# Substitutions in a minibinder against a Flavobacterium N-acetylmuramidase family protein

The starting design was a 68-residue helical minibinder directed at an N-acetylmuramidase family protein from an unclassified Flavobacterium.

Target (possibly a single domain): MKTGISENAFKKAAAKIGCEVRAVKAVDKVESKGSGFLSTGEVKILFEPHIFWKELRKVGVNPIVSDICYPKQGTKPYGKESQQHARLQKAVVINRNAALMSASWGRFQIMGFNFKLCGCKTLQEFINKMNESEESQLDLFVNYIINSYLDDELIEKDWKSFAFQYNGPLYYKNNYDGKLNTAYNLMK

Starting design: MLTLEELIAEDNNGDTSKTVKLIKAVERAFDEEMPDKDPTERGLTSFYIGLRNHEGFDVDLEELLASQ

The predicted pose of the binder on its target:
Amino acid sequence: MKTGISENAFKKAAAKIGCEVRAVKAVDKVESKGSGFLSTGEVKILFEPHIFWKELRKVGVNPIVSDICYPKQGTKPYGKESQQHARLQKAVVINRNAALMSASWGRFQIMGFNFKLCGCKTLQEFINKMNESEESQLDLFVNYIINSYLDDELIEKDWKSFAFQYNGPLYYKNNYDGKLNTAYNLMK
Amino acid sequence: MLTLEELIAEDNNGDTSKTVKLIKAVERAFDEEMPDKDPTERGLTSFYIGLRNHEGFDVDLEELLASQ
């Protein structure tokens, strides 16, 4: 119930974007790293200390607050996937909204600060929907694609431009555009 | 749906004093990284969203401004 994305959910996602179902499935296969939930039932997250630094500064909080808040990405190891909720809770104690905005969430690893691009009016609405199901996480992802103007890339199957925007300028080091093209061609 | 200007303003907590500078820096970065693409408003907005999301970009907003 919480996990799994039905064929109908993929069809609805593609219809909303205006692209082929195969394009959505290819993105899911390549860009997701499996389930949007941990075996504990908690939403899959990754807490980003350098984003937490930036979010605290935006609200006028002194960011020199903890070993989980620093300006430069990679200053300390991120730890294991099983440790991410504990890391998030340390940040929540400092400033809840900044902490939640500073993690990536769910199957598609959407940053919390993108909640409006996901079609949510509030951060809490985003968190609730991330906790609901993988199909709810897909709906958030679909809204993100549309509102971040990546729908044309999926319609046109412009895998290089999609991977550049979604995976970053070093997308070619892991062959993301090639993986997307291969996954798309294997789908029926 | 937010425009590029609105996104930049929101990311800076409503402070628009650097918005024009940031838009121009985004345009220069886009032209460098996406030379085969026209710098449409939607393309620049998508590119900006990518910049703020990714660990793999060498470009941070503060660093982007500093490089000007």

The binder sat mainly on its third helix, which ran from target Tyr149, Asp151 and Asp152 to target Phe113 and Asn114. The end of its second helix and the following loop lay against target Ser161 and Phe164.

All structures and all effects on binding were computed rather than measured. Each trial was made on, and compared with, the best design so far, termed the reference.

## Trial 1: Ser17→Glu

With Ser17→Glu in the binder, predicted affinity rose. Neither residue made a steady target contact from this second-helix position. Elsewhere, binder Leu51 gained packing on target Phe164 and binder Asp58 paired with target Arg57, but no direct contact explained the result. Glu17 was carried forward.

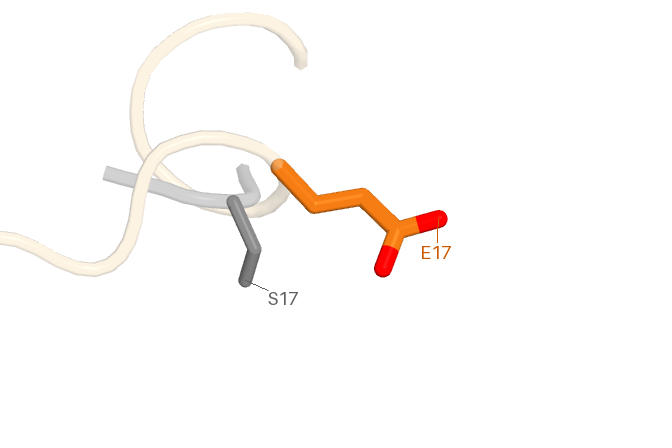
Ser17→Glu, with the old side chain in gray and the new in orange; target residues, blue in these close-ups, are too distant to appear. Here and below, any dashes link polar atoms that lie close in one sampled model; some don't hold up in repeat predictions, and the text doesn't count them.

## Trial 2: Asp11→Ile/Lys37→Arg

Asp11→Ile/Lys37→Arg was predicted to be strongly destabilizing for binding. In the reference, first-helix Asp11 had grazed target Lys58, and loop residue Lys37 had formed a salt bridge with target Asp158. The variant could not be placed reliably, and the effects of its substitutions could not be separated. Both were discarded.

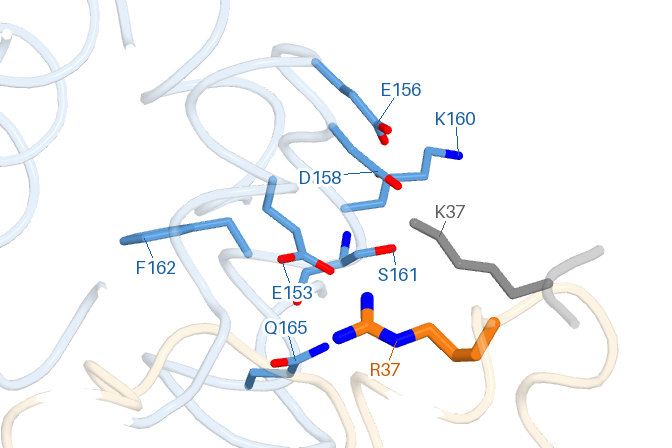
Lys37→Arg, with the variant laid onto the earlier pose, near target Asp158, Lys160 and Ser161.

## Trial 3: Arg42→Tyr

Arg42→Tyr made the binder a looser partner in the model. On the third helix, Arg42 had packed against target Tyr149 and formed salt bridges with target Asp151 and Asp152. Tyrosine preserved only the packing, suggesting that this acidic patch needed a positive charge. Arg42 was retained.

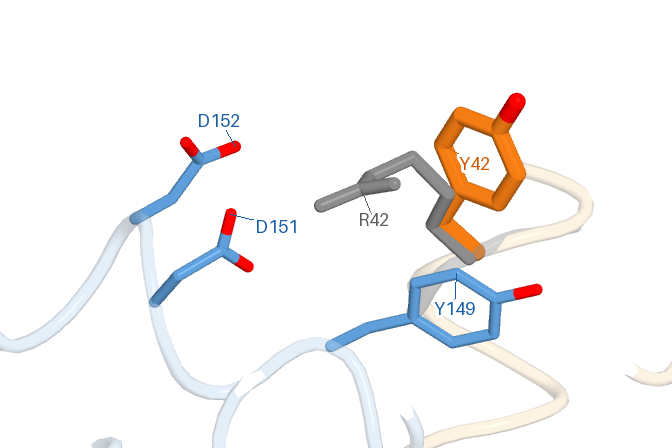
Arg42→Tyr beside target Tyr149, Asp151 and Asp152.

## Trial 4: Ser46→Leu

Ser46→Leu was computed to be highly unfavorable for binding. From the third helix, Ser46 had rested on target Tyr149 and hydrogen-bonded to target Gln165 and the Ser148 backbone. The variant had no dependable pose, probably because leucine lacks the hydroxyl and is too bulky for this site. Ser46 stayed.

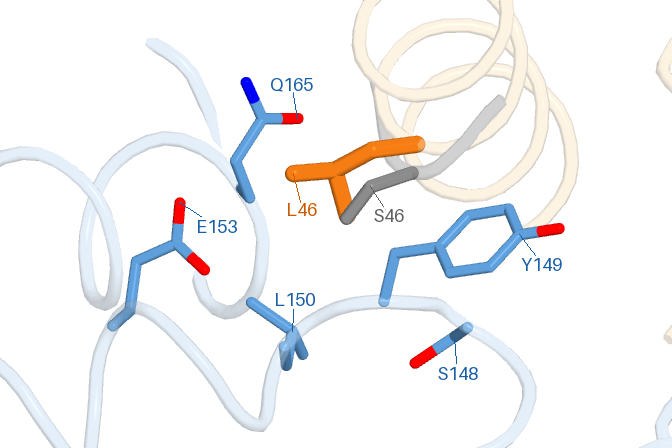
Ser46→Leu among target Ser148, Tyr149 and Gln165.

## Trial 5: Glu55→Tyr

Introducing Glu55→Tyr raised predicted affinity. At the end of the third helix, Glu55 had made a backbone hydrogen bond to target Lys54, whereas tyrosine brushed target His50, Gln73 and Asn167. Binder Phe30 also gained packing on target Phe164. The benefit may have come from removing a charge that, in the starting design, lay near target Glu48. Tyr55 entered the reference.

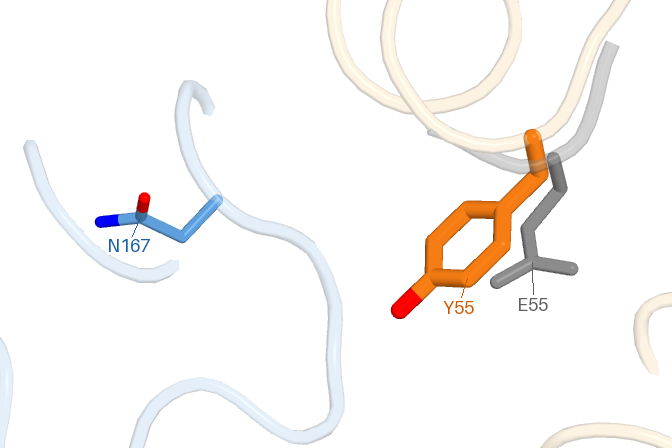
Glu55→Tyr near target Asn167, with the old binder laid onto the new pose.

## Trial 6: Gly50→Leu

The model rated Gly50→Leu as severely destabilizing for binding. Gly50, in the third helix, had lain lightly against target Tyr144, Gln165 and Tyr166. Leucine only skimmed target Phe164, Gln165 and Pro169, the pose shifted, and binder Ser46 lost its hydrogen bond to target Ser148. The added side chain probably prevented the helix from seating closely. Gly50 was kept.

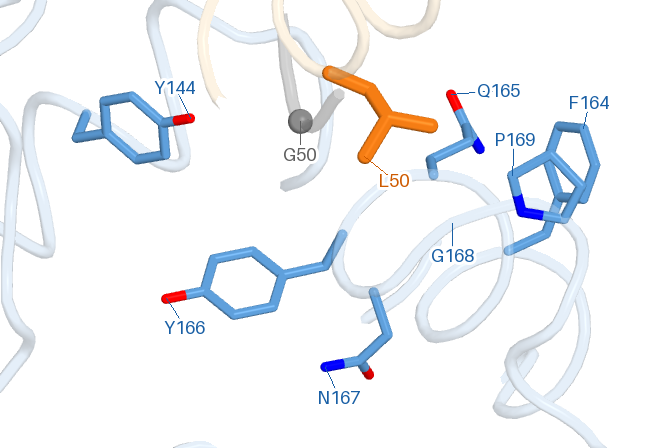
Gly50→Leu near target Tyr144, Phe164, Gln165 and Pro169.

## Trial 7: Lys37→Tyr/Gly43→Ala

Lys37→Tyr/Gly43→Ala yielded a tighter predicted partner. Lys37 had formed salt bridges with target Glu153 and Asp158 and a hydrogen bond with Ser161. Tyrosine instead hydrogen-bonded to target Asp158 and packed on Lys160. Ala43, like the glycine, only just reached target Gln165, although alanine may have steadied the third helix. Neither substitution could be credited alone, and both were carried forward.

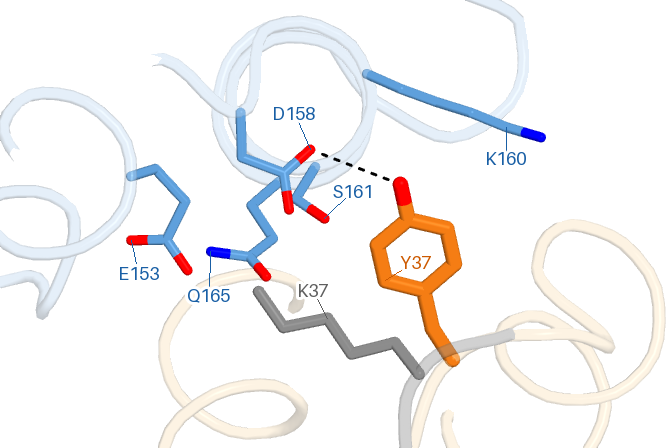
Lys37→Tyr beside target Glu153, Asp158, Lys160 and Ser161.

## Trial 8: Gly50→Tyr

Gly50→Tyr was highly unfavorable for modelled binding. Glycine's light contacts gave way to packing on target Asn167, Gly168 and Pro169, but binder Glu33, Met34 and Ser46 lost packing on target Phe164, Lys160 and Tyr149, respectively. As with leucine, bulk here appeared to unseat other parts of the interface. The reference kept its glycine.

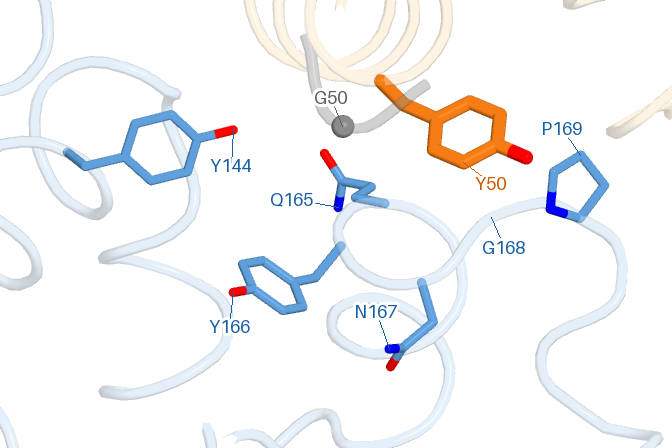
Gly50→Tyr near target Asn167, Gly168 and Pro169.

## Trial 9: Thr45→Val

When Thr45→Val was introduced, predicted affinity increased. Both residues packed on target Tyr149 from the third helix, while binder Asn53 lost packing on target Tyr144. Valine has threonine's shape with a methyl in place of the hydroxyl, which plausibly suited the aromatic ring better. Val45 was adopted.

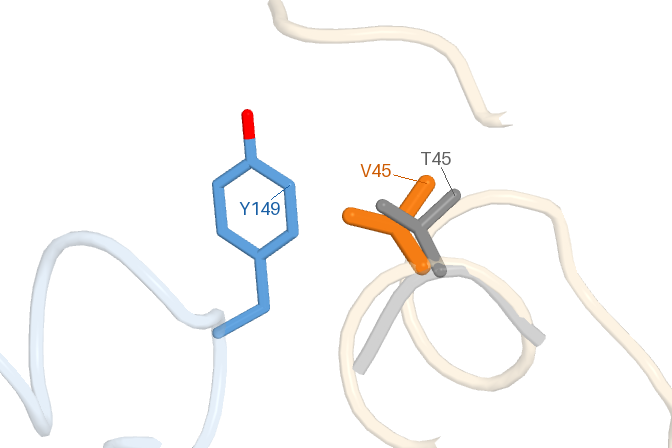
Thr45→Val against target Tyr149.

## Trial 10: Ala43→Asp

Ala43→Asp was computed to destabilize binding. Alanine had grazed target Gln165, whereas aspartate placed a negative charge near target Glu153. Binder Tyr37 also lost packing on target Ser161. Repulsion between the carboxylates was a likely cause, and Ala43 was retained.

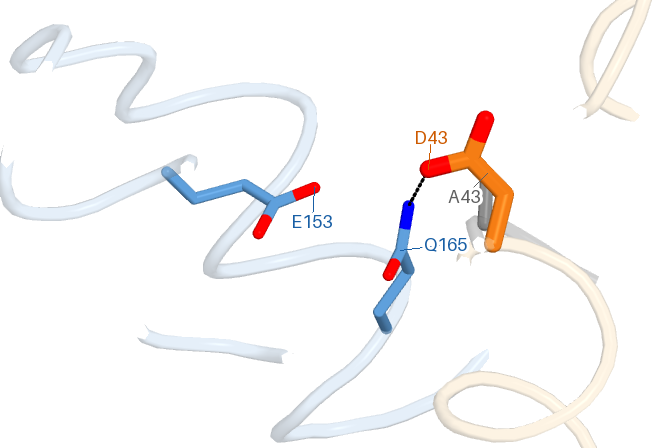
Ala43→Asp near target Glu153 and Gln165.

## Trial 11: Leu2→Val/Phe47→Glu

Leu2→Val/Phe47→Glu produced a far looser partner in the model. Leu2, in the N-terminal loop, had hydrogen-bonded through its backbone to target Tyr149, and third-helix Phe47 had covered target Phe164, Gly168 and Pro169. No reliable pose emerged. A charge on that nonpolar patch was a plausible cause, but neither substitution was tested alone. Both were dropped.

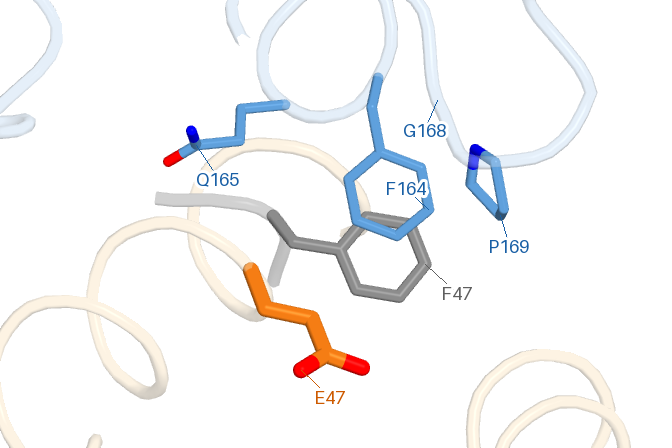
Phe47→Glu beside target Phe164, Gly168 and Pro169.

## Trial 12: Glu33→Trp

Glu33→Trp was unfavorable for predicted binding. At the end of the second helix, tryptophan preserved glutamate's packing on target Phe164 and also reached Pro169. However, binder Ser46, Phe47 and Leu65 lost packing on target Tyr149, Gly168 and Pro169, respectively, so the large ring may have displaced existing contacts. Glu33 stayed.

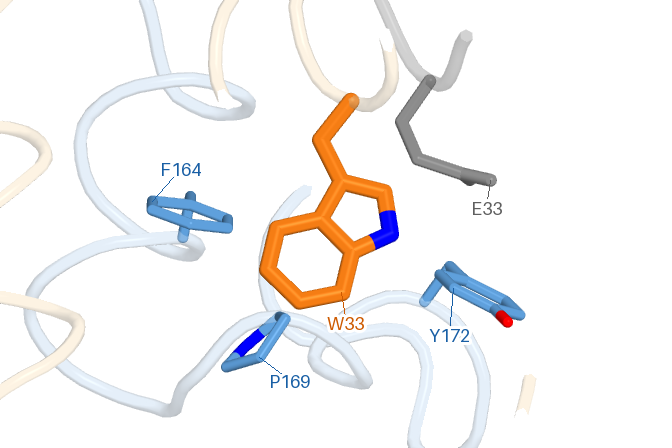
Glu33→Trp near target Phe164, Pro169 and Tyr172.

## Trial 13: Ala29→Ser

With Ala29→Ser, predicted affinity fell. Second-helix Ala29 had lightly touched target Phe164, while serine made no steady contact. Binder Asn53 and His54 also lost hydrogen bonds to the backbones of target Met111 and Tyr166, respectively. Serine's weaker helix preference may have contributed, though the local contacts explained little. Ala29 was kept.

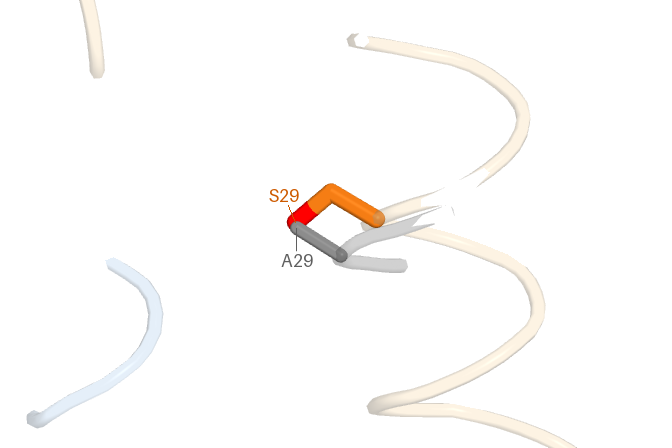
Ala29→Ser, with no target residue near enough to be drawn.

## Trial 14: Ile49→Arg

Ile49→Arg was predicted to destabilize binding greatly. From the third helix, Ile49 had packed against target Leu117, Tyr144 and Ser148. Arginine hydrogen-bonded to target Tyr144 and Asn147 but no longer packed on Tyr144, and binder Arg52 lost its hydrogen bond to target Asn114. This largely nonpolar site apparently suited a branched hydrocarbon better than a long, charged chain. Ile49 was retained.

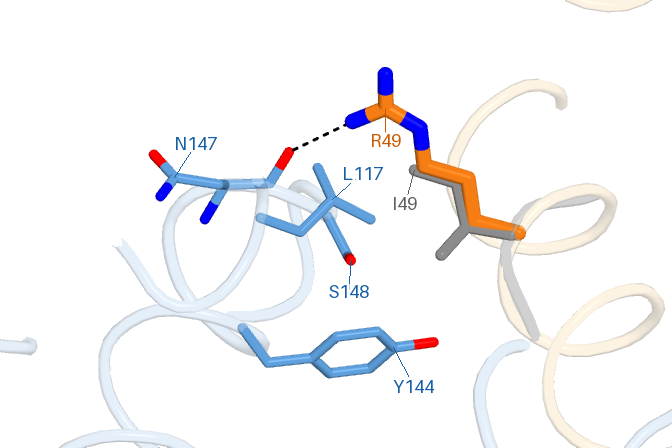
Ile49→Arg among target Leu117, Tyr144, Asn147 and Ser148.

## Trial 15: Phe47→Leu

Phe47→Leu left the binder a looser predicted partner. Leucine still packed on target Phe164 but lost phenylalanine's contacts with Gly168 and Pro169. Nonpolar character alone therefore seemed insufficient, and the broad ring was probably needed to span the patch. Phe47 stayed.

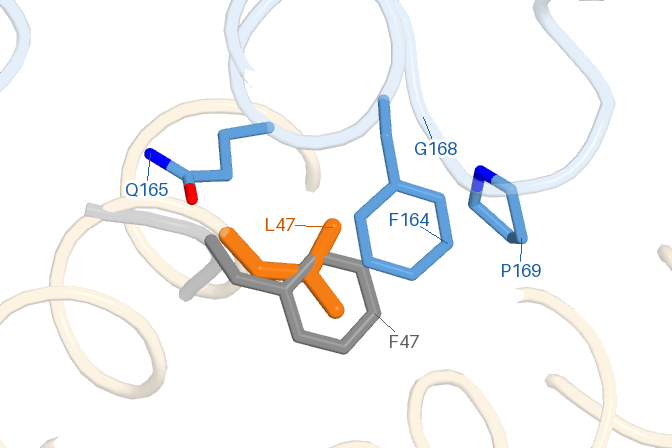
Phe47→Leu beside target Phe164, Gly168 and Pro169.

## Trial 16: Tyr55→Glu

The reversion Tyr55→Glu was highly unfavorable for computed binding. Tyrosine had brushed target His50, Gln73, Asn167 and Leu170, whereas glutamate held no steady contact. The pose shifted, and binder Phe30 and Met34 lost packing on target Phe164 and Lys160, respectively. As in trial 5, a neutral ring seemed to suit the region near target Glu48 better than an acid. Tyr55 was kept.

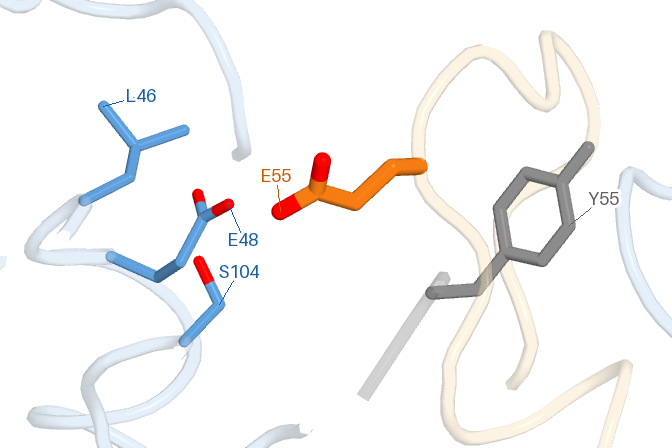
Tyr55→Glu near target Leu46, Glu48 and Ser104, with the old binder laid onto the new pose.

## The resulting design

The best design, from trial 9, carried Ser17→Glu/Lys37→Tyr/Gly43→Ala/Thr45→Val/Glu55→Tyr. Its interface was modelled with confidence, and its predicted binding was far better than that of the start.

Final design: MLTLEELIAEDNNGDTEKTVKLIKAVERAFDEEMPDYDPTERALVSFYIGLRNHYGFDVDLEELLASQ

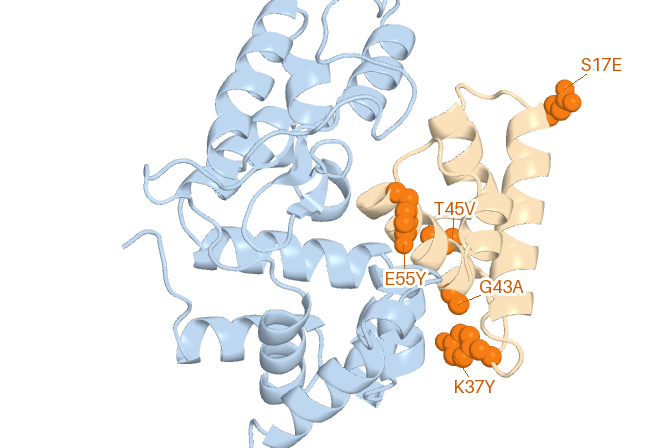
The final complex, with the target in pale blue, the binder in pale orange and the side chains that differ from the start as orange spheres.

## What the target wants from a binder

The predictions favored an interface carried by a closely seated third helix. Along it, the binder did best with a positive Arg42 facing target Asp151 and Asp152, a nonpolar Val45 on target Tyr149, and a small, hydrogen-bonding Ser46 between target Ser148 and Gln165. An aromatic Phe47 spanned target Phe164, Gly168 and Pro169, a branched Ile49 met target Leu117 and Tyr144, and Gly50 appeared to allow the close approach. Binder Arg52, Asn53 and His54 supplied hydrogen bonds but were never varied.

Around this core, the predictions favored binder Tyr55, Ala29, the Tyr37/Ala43 pair and, for unclear reasons, Glu17. They disfavored bulk at binder positions 33, 46 and 50, acids at 43 and 55, arginine at 49, and loss of the charge at 42 or the ring at 47. New contacts did not guarantee better predicted binding, particularly when existing ones were lost.